Q: What surface of this bacterial BcpO-related WXXGXW repeat protein does the 76-residue minibinder cover?

Target: MSRFKSLVLMVALAAFLSGMGTPAEAHGVIVVKTAPPPVKVVVRPARPFRGAVWIPGHWAWRHGHWVWVSGRWVKPRKGYVWVPGHWAKRPRGWVWIPGHWKRI

Starting binder: GEKDERRIEKILEEMLEDIEDFLELFGYYQEAAEEEDEEGAEQAKKDLKIAVASLRQSTEEHLEELEEIAEEMAAA

Predicted structure:
Amino acid sequence: MSRFKSLVLMVALAAFLSGMGTPAEAHGVIVVKTAPPPVKVVVRPARPFRGAVWIPGHWAWRHGHWVWVSGRWVKPRKGYVWVPGHWAKRPRGWVWIPGHWKRI
Amino acid sequence: GEKDERRIEKILEEMLEDIEDFLELFGYYQEAAEEEDEEGAEQAKKDLKIAVASLRQSTEEHLEELEEIAEEMAAA
């Protein structure tokens, strides 16, 4: 079995287990009590094709610590504009409001 | 090849991050609801509406990327 098929199976199993096997962590409240660090200054890779849209990187809270999730170039979505994600402070802690495409 | 495997691994990692982001927001909603924090729960529902749209859109994009890579590998 190629590494590709093994990786796909491992990711599918991990996603399944994460969605099913970590409701205790979700119920244990993955509520971030500390403010996110300042946005990491990184070199943005060159635009790979005309019209590519940059999705900025962001901090994510994983297993008790901050992890930087890299930015990426994506295809534009015709008739839409990208709305970047952001961290919002809520009374119970910080939440990540993910980015999304918004119809123009 | 090894290049294609790295591309696939990166896409799958991004998909997992998207799911984890959603689960964190869902957990916030669950806590607010359990604590009978009506204002917090209502705000979290608005946040979740955005998160559902985000997850759907990103999953569509990731699946398209995976399909392209699979076609390239089959053609090689």

A: Its two helices lie across strands and loops rich in arginine, including the target's stretch from Arg90 to Trp101. All structures and binding effects here are computed, not measured. Each candidate is built on and compared with the reference, the best design so far.

Q: Binder Ser54 and Gln57 hydrogen-bond to the backbone of target Gly99 and Trp101, respectively. Does S54D+Q57W help or harm predicted binding?

A: It harms it greatly, leaving no reliable pose. Both backbone bonds may be lost, though neither mutation is isolated.

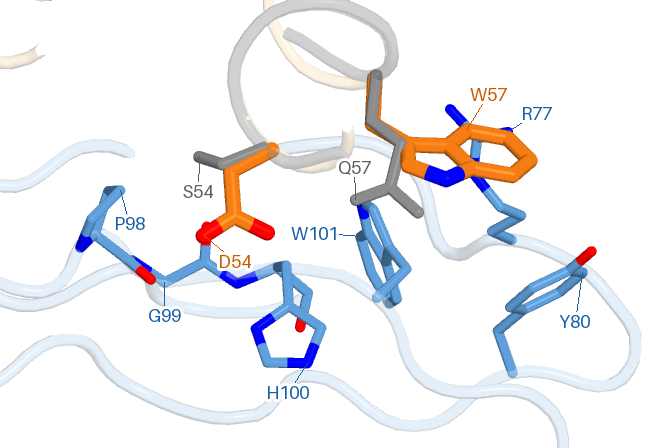
S54D+Q57W overlaid on the earlier pose near target Gly99 and Trp101, with old side chains gray, new ones orange and target residues blue. The close-ups each come from a single predicted structure, whose polar contacts are dashed; the text goes by what most predictions agree on, which may be fewer bonds.

Q: Binder Glu9 and Leu12 make no steady target contact. How should E9D+L12F rank?

A: Level with the reference in predicted binding. Neither replacement engages the target, which probably explains the tolerance.

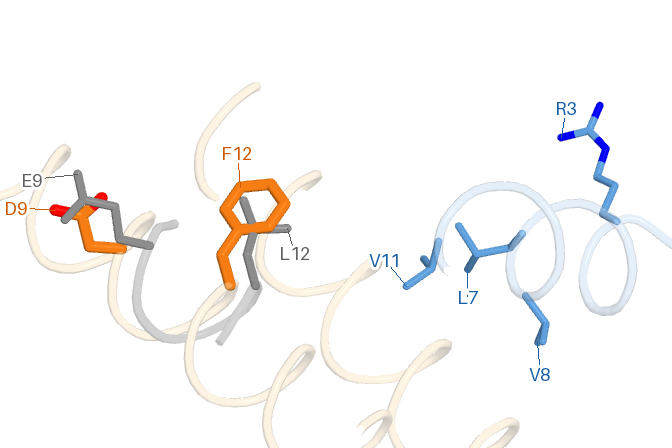
E9D+L12F with target Arg3, Leu7, Val8 and Val11.

Q: Binder Asp21 pairs with target Arg62 and touches Trp96, while binder Glu68 pairs with target Lys75. Which way does D21W+E68W push predicted binding?

A: Sharply downward, with no dependable pose. Two salt bridges give way to bulky rings that may not fit.

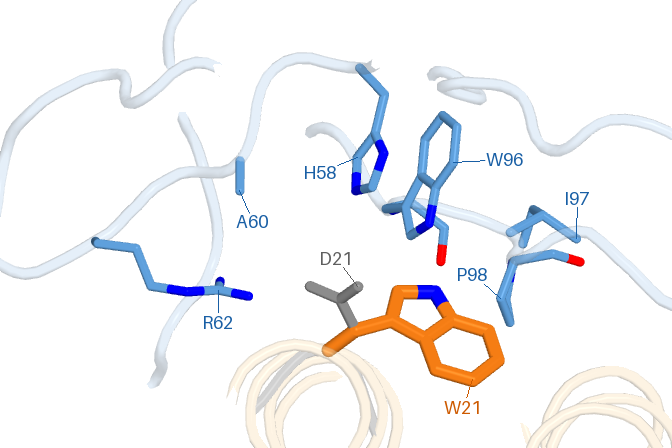
D21W overlaid on the earlier pose near target Arg62 and Trp96.

Q: Binder Glu5 has no steady contact, Gln57 bonds to target Trp101, and binder Glu60 pairs with target Arg77. Is E5W+Q57L+E60N predicted to hold on more tightly?

A: Seemingly not; its grip loosens drastically and no convincing pose emerges. Leucine's side chain cannot hydrogen-bond and asparagine has no charge, so either loss could contribute.

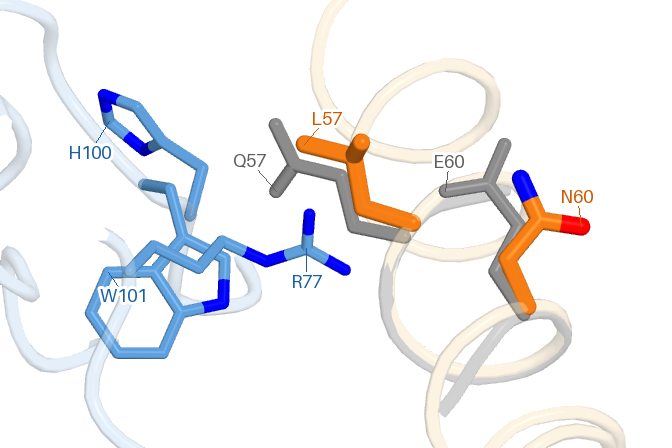
Q57L+E60N with target Arg77, His100 and Trp101.

Q: Binder Glu14 and Glu31 form salt bridges with target Arg72 and Arg92, respectively. True or false: E14R+E31A is predicted to bind less tightly.

A: False; it is predicted to bind more tightly and becomes the reference. Binder Arg14 hydrogen-bonds to target Ser70, including its backbone, and lies against Arg72 despite their like charges. Binder Ala31 only grazes the target. The new bonds may outweigh the lost bridges, but either mutation could be responsible.

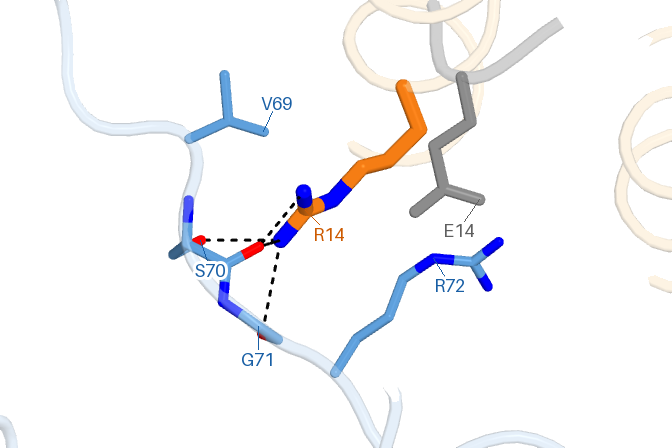
E14R with target Ser70 and Arg72.

Q: Binder Ala32 brushes target Arg92, and binder Asp47 pairs with target Arg90 beside Ile97. Does A32T+D47L help or harm?

A: It harms predicted binding severely, and the pose becomes uncertain. Losing the charge that meets target Arg90 is a plausible cause.

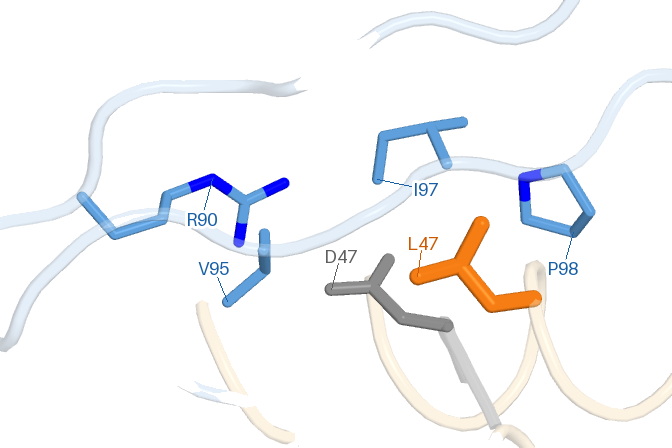
D47L with target Arg90 and Ile97.

Q: Binder Glu20 rests on target Arg62, and binder Glu35 pairs with target Arg92. Where does E20D+E35R rank?

A: About level in predicted binding. The pose shifts, binder Asp20 skims target His27, and binder Arg35 meets the like charge of target Arg92. That salt bridge appears dispensable.

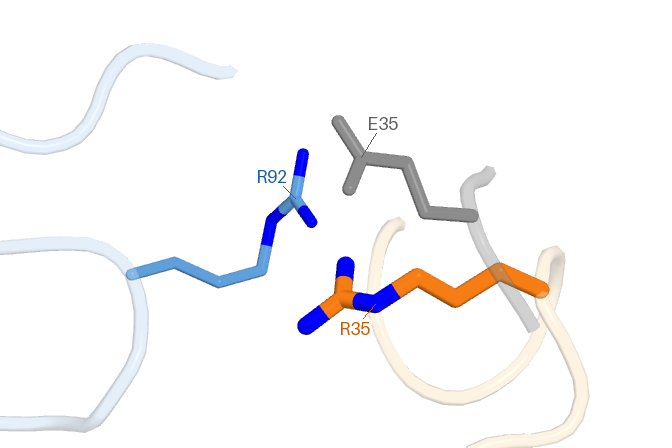
E35R with target Arg92.

Q: Binder Glu24 touches target Val32. Binder Tyr28 lies against target Arg90, Arg92 and Val95, bonding to the Arg92 backbone, and binder Asp47 pairs with target Arg90. Which way does E24S+Y28D+D47W move binding?

A: Far downward in the prediction, with no trustworthy pose. Aspartate probably cannot replace tyrosine's broad ring, and the bridge from position 47 is removed again.

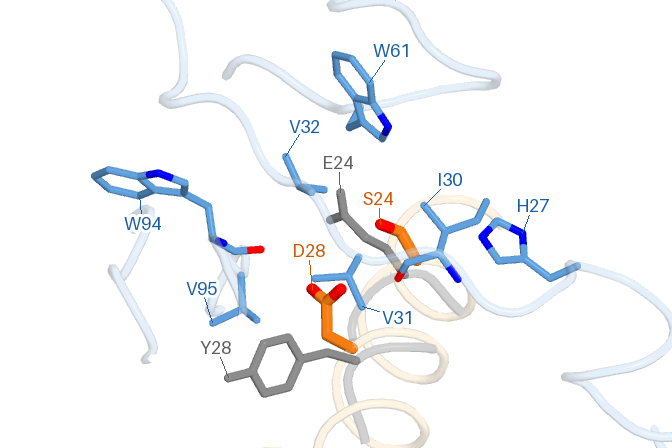
E24S+Y28D overlaid on the earlier pose near target Val31, Val32 and Val95.

Q: Binder Gln30 grazes target Ala24 and Val29, while binder Gln57 bonds to target Trp101. Does Q30I+Q57M hold on more tightly?

A: Seemingly not; its predicted grip is much looser. Binder Ile30 makes no steady contact. Met57 still touches target Arg77 and Trp101, but the pose shifts and both it and binder Glu61 lack the earlier hydrogen bonds to Trp101. Packing alone seems insufficient at 57.

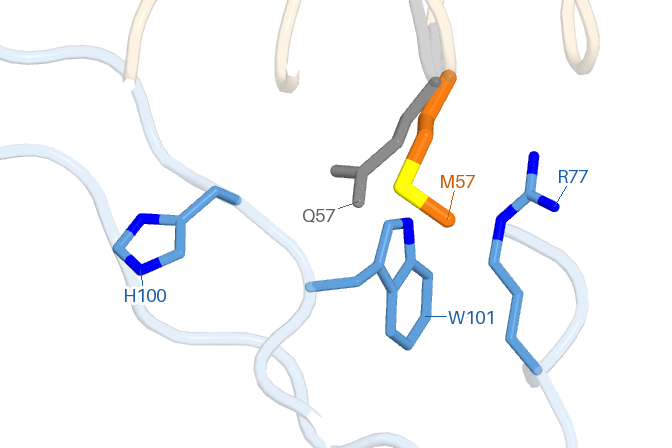
Q57M with target Arg77, His100 and Trp101.

Q: Binder Glu24 touches target Val32, and binder Glu39 has no steady partner. True or false: E24S+E39K is predicted to bind less tightly.

A: False; predicted binding improves, making this the reference. Binder Ser24 just reaches target Ile30, Lys39 stays free, and a shifted pose brings binder Leu25 onto target Ile97. Binder Arg14 loses its bond to the target's Ser70 backbone. These contacts don't clearly explain the gain.

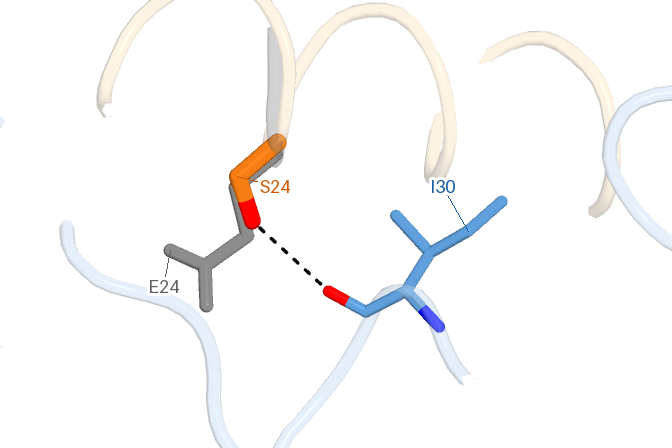
E24S near target Ile30, with the old binder overlaid on the new pose.

Q: Binder Asp21 now touches just target Trp96, while binder Gly40 and Ala53 have no steady contacts. Does D21T+G40D+A53I help or harm?

A: It helps predicted binding, and all three mutations carry forward. In a shifted pose, Thr21 meets target Trp96 and Pro98, Asp40 meets target Pro91 and Arg92, and Ile53 meets target His100. The added packing may outweigh contacts lost by binder Leu25 and Ile50, though no mutation earns sole credit.

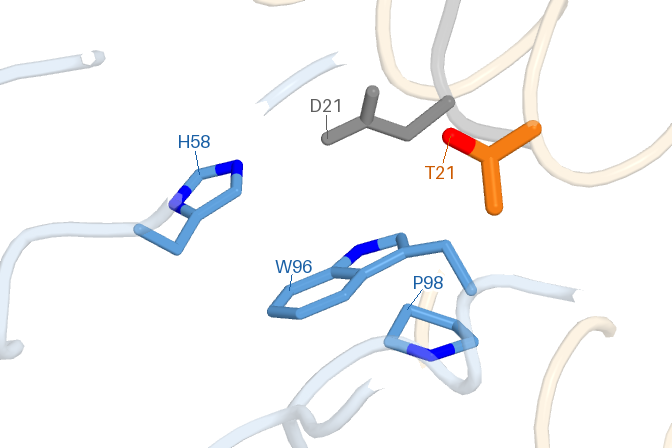
D21T with target His58, Trp96 and Pro98.

Q: Binder Leu23 rests on target His27, binder Thr59 grazes target Met10, and binder Glu60 pairs with target Arg77. How does L23H+T59M+E60Q rank?

A: Level with the reference, as modelled. His23 brushes target Thr22, and the other two make no steady contact. The bridge from position 60 looks optional.

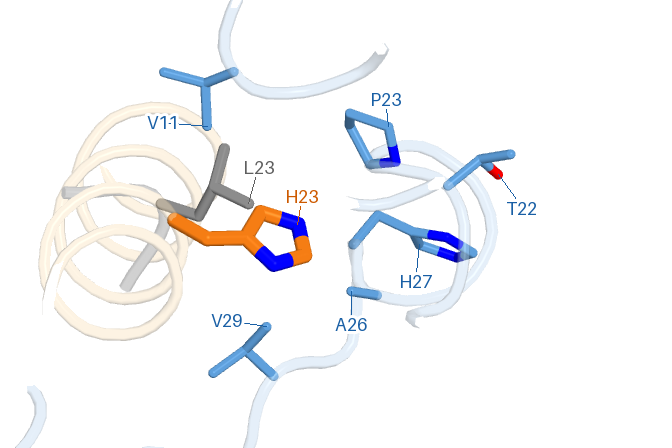
L23H with target Thr22 and His27.

Q: Binder Leu23, Gln43 and Ile50 touch target His27, Arg90 and Ile97, respectively. Which way does L23I+Q43W+I50W push predicted binding?

A: Steeply downward. Ile23 and Trp43 keep the same partners, but Trp50 moves to target His100, and binder Ile53 loses that contact. Crowding by the tryptophans is a possible cause.

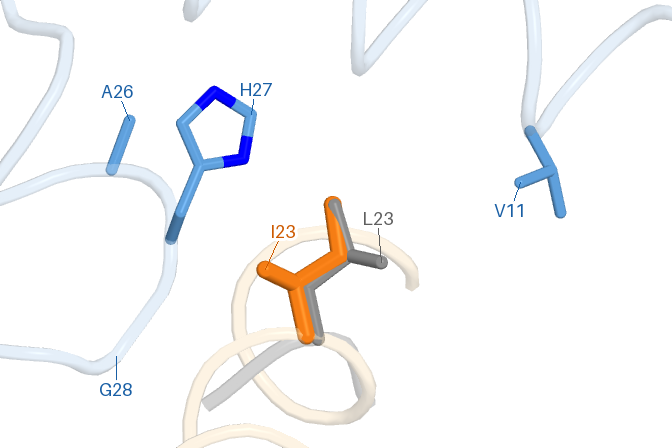
L23I with target Val11 and His27.

Q: Binder Ile19 lies against target Met10 and Ala14, and binder Ser24 now has no steady contact. Does I19T+S24M hold on more tightly?

A: Seemingly not; its predicted grip stays similar. Thr19 finds target Val11 and Met24 finds target His27, perhaps trading one modest contact for another.

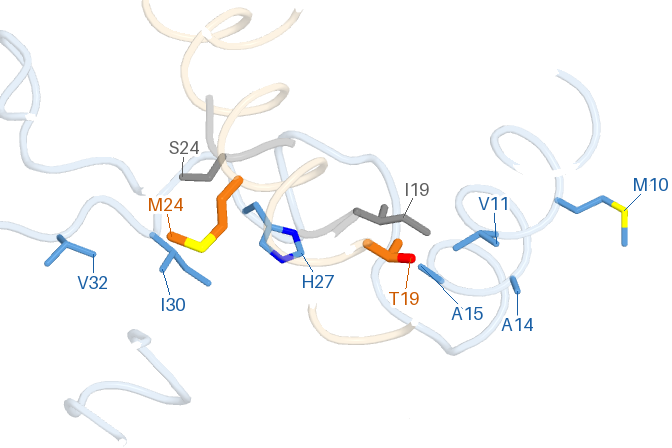
I19T+S24M with target Met10, Val11, Ala14 and His27.

Q: Binder Leu23 touches target His27, and binder Ala32 skims target Arg92. True or false: L23T+A32G is predicted to bind less tightly.

A: False; predicted binding is roughly equal. Thr23 settles on target Pro23, and Gly32 still skims target Arg92. Position 23 seems to accept varied side chains.

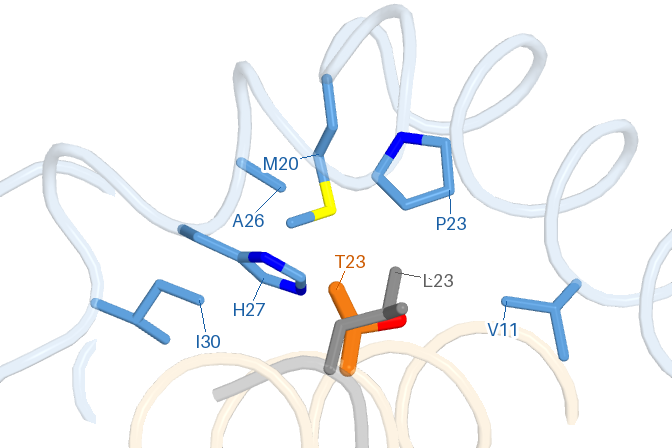
L23T with target Pro23 and His27.

Q: Binder Arg56 sits against the like-charged target Arg3, and binder Glu60 pairs with target Arg77. Does R56Y+E60P help or harm?

A: Neither, really, in the prediction. Neither replacement keeps a steady contact, while binder Gln57 gains a backbone hydrogen bond with target Arg77. Relieved repulsion might offset the lost bridge, though proline usually strains a helix.

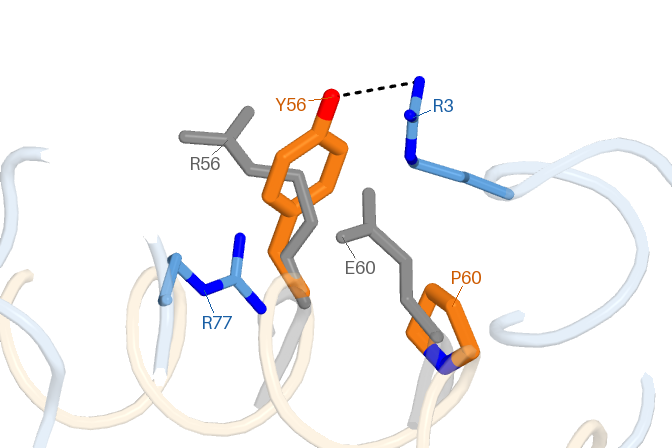
R56Y+E60P with target Arg3 and Arg77.

Q: Which design comes out best?

A: The one carrying E14R+D21T+E24S+E31A+E39K+G40D+A53I. It is predicted to bind far better than the start, with a confidently modelled interface.

Its sequence: GEKDERRIEKILERMLEDIETFLSLFGYYQAAAEEEDEKDAEQAKKDLKIAVISLRQSTEEHLEELEEIAEEMAAA

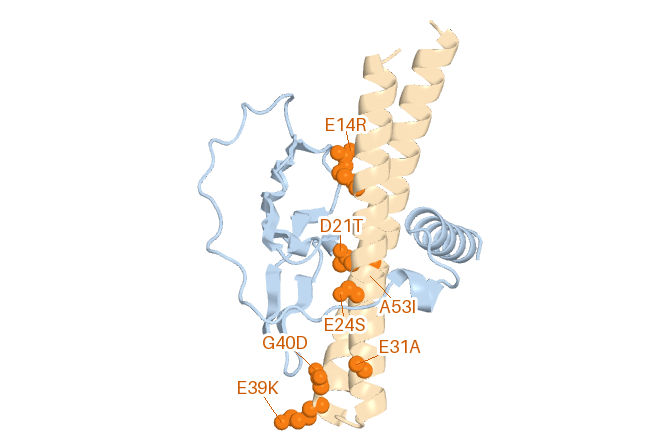
The final complex, with the target pale blue, the binder pale orange and the mutated side chains as orange spheres.

Q: What does this target want from a binder?

A: The predictions favor a close fit along the target's stretch from Arg90 to Trp101. On the binder, that suggests glutamine at 57 and serine at 54 to hydrogen-bond with the target backbone, an acid at 47 facing target Arg90, and tyrosine at 28 over target Arg92 and Val95. Moderately sized side chains at 21, 50 and 53 suit the neighboring rings and nonpolar residues.

They disfavor nonpolar replacements at 47 and 57, and tryptophan crowded into this interface. Matching every target arginine with an acid seems unnecessary, since the binder's bridges from 14, 31, 35 and 60 can go without predicted loss. Because the mutations come in groups, each single-position preference remains an inference.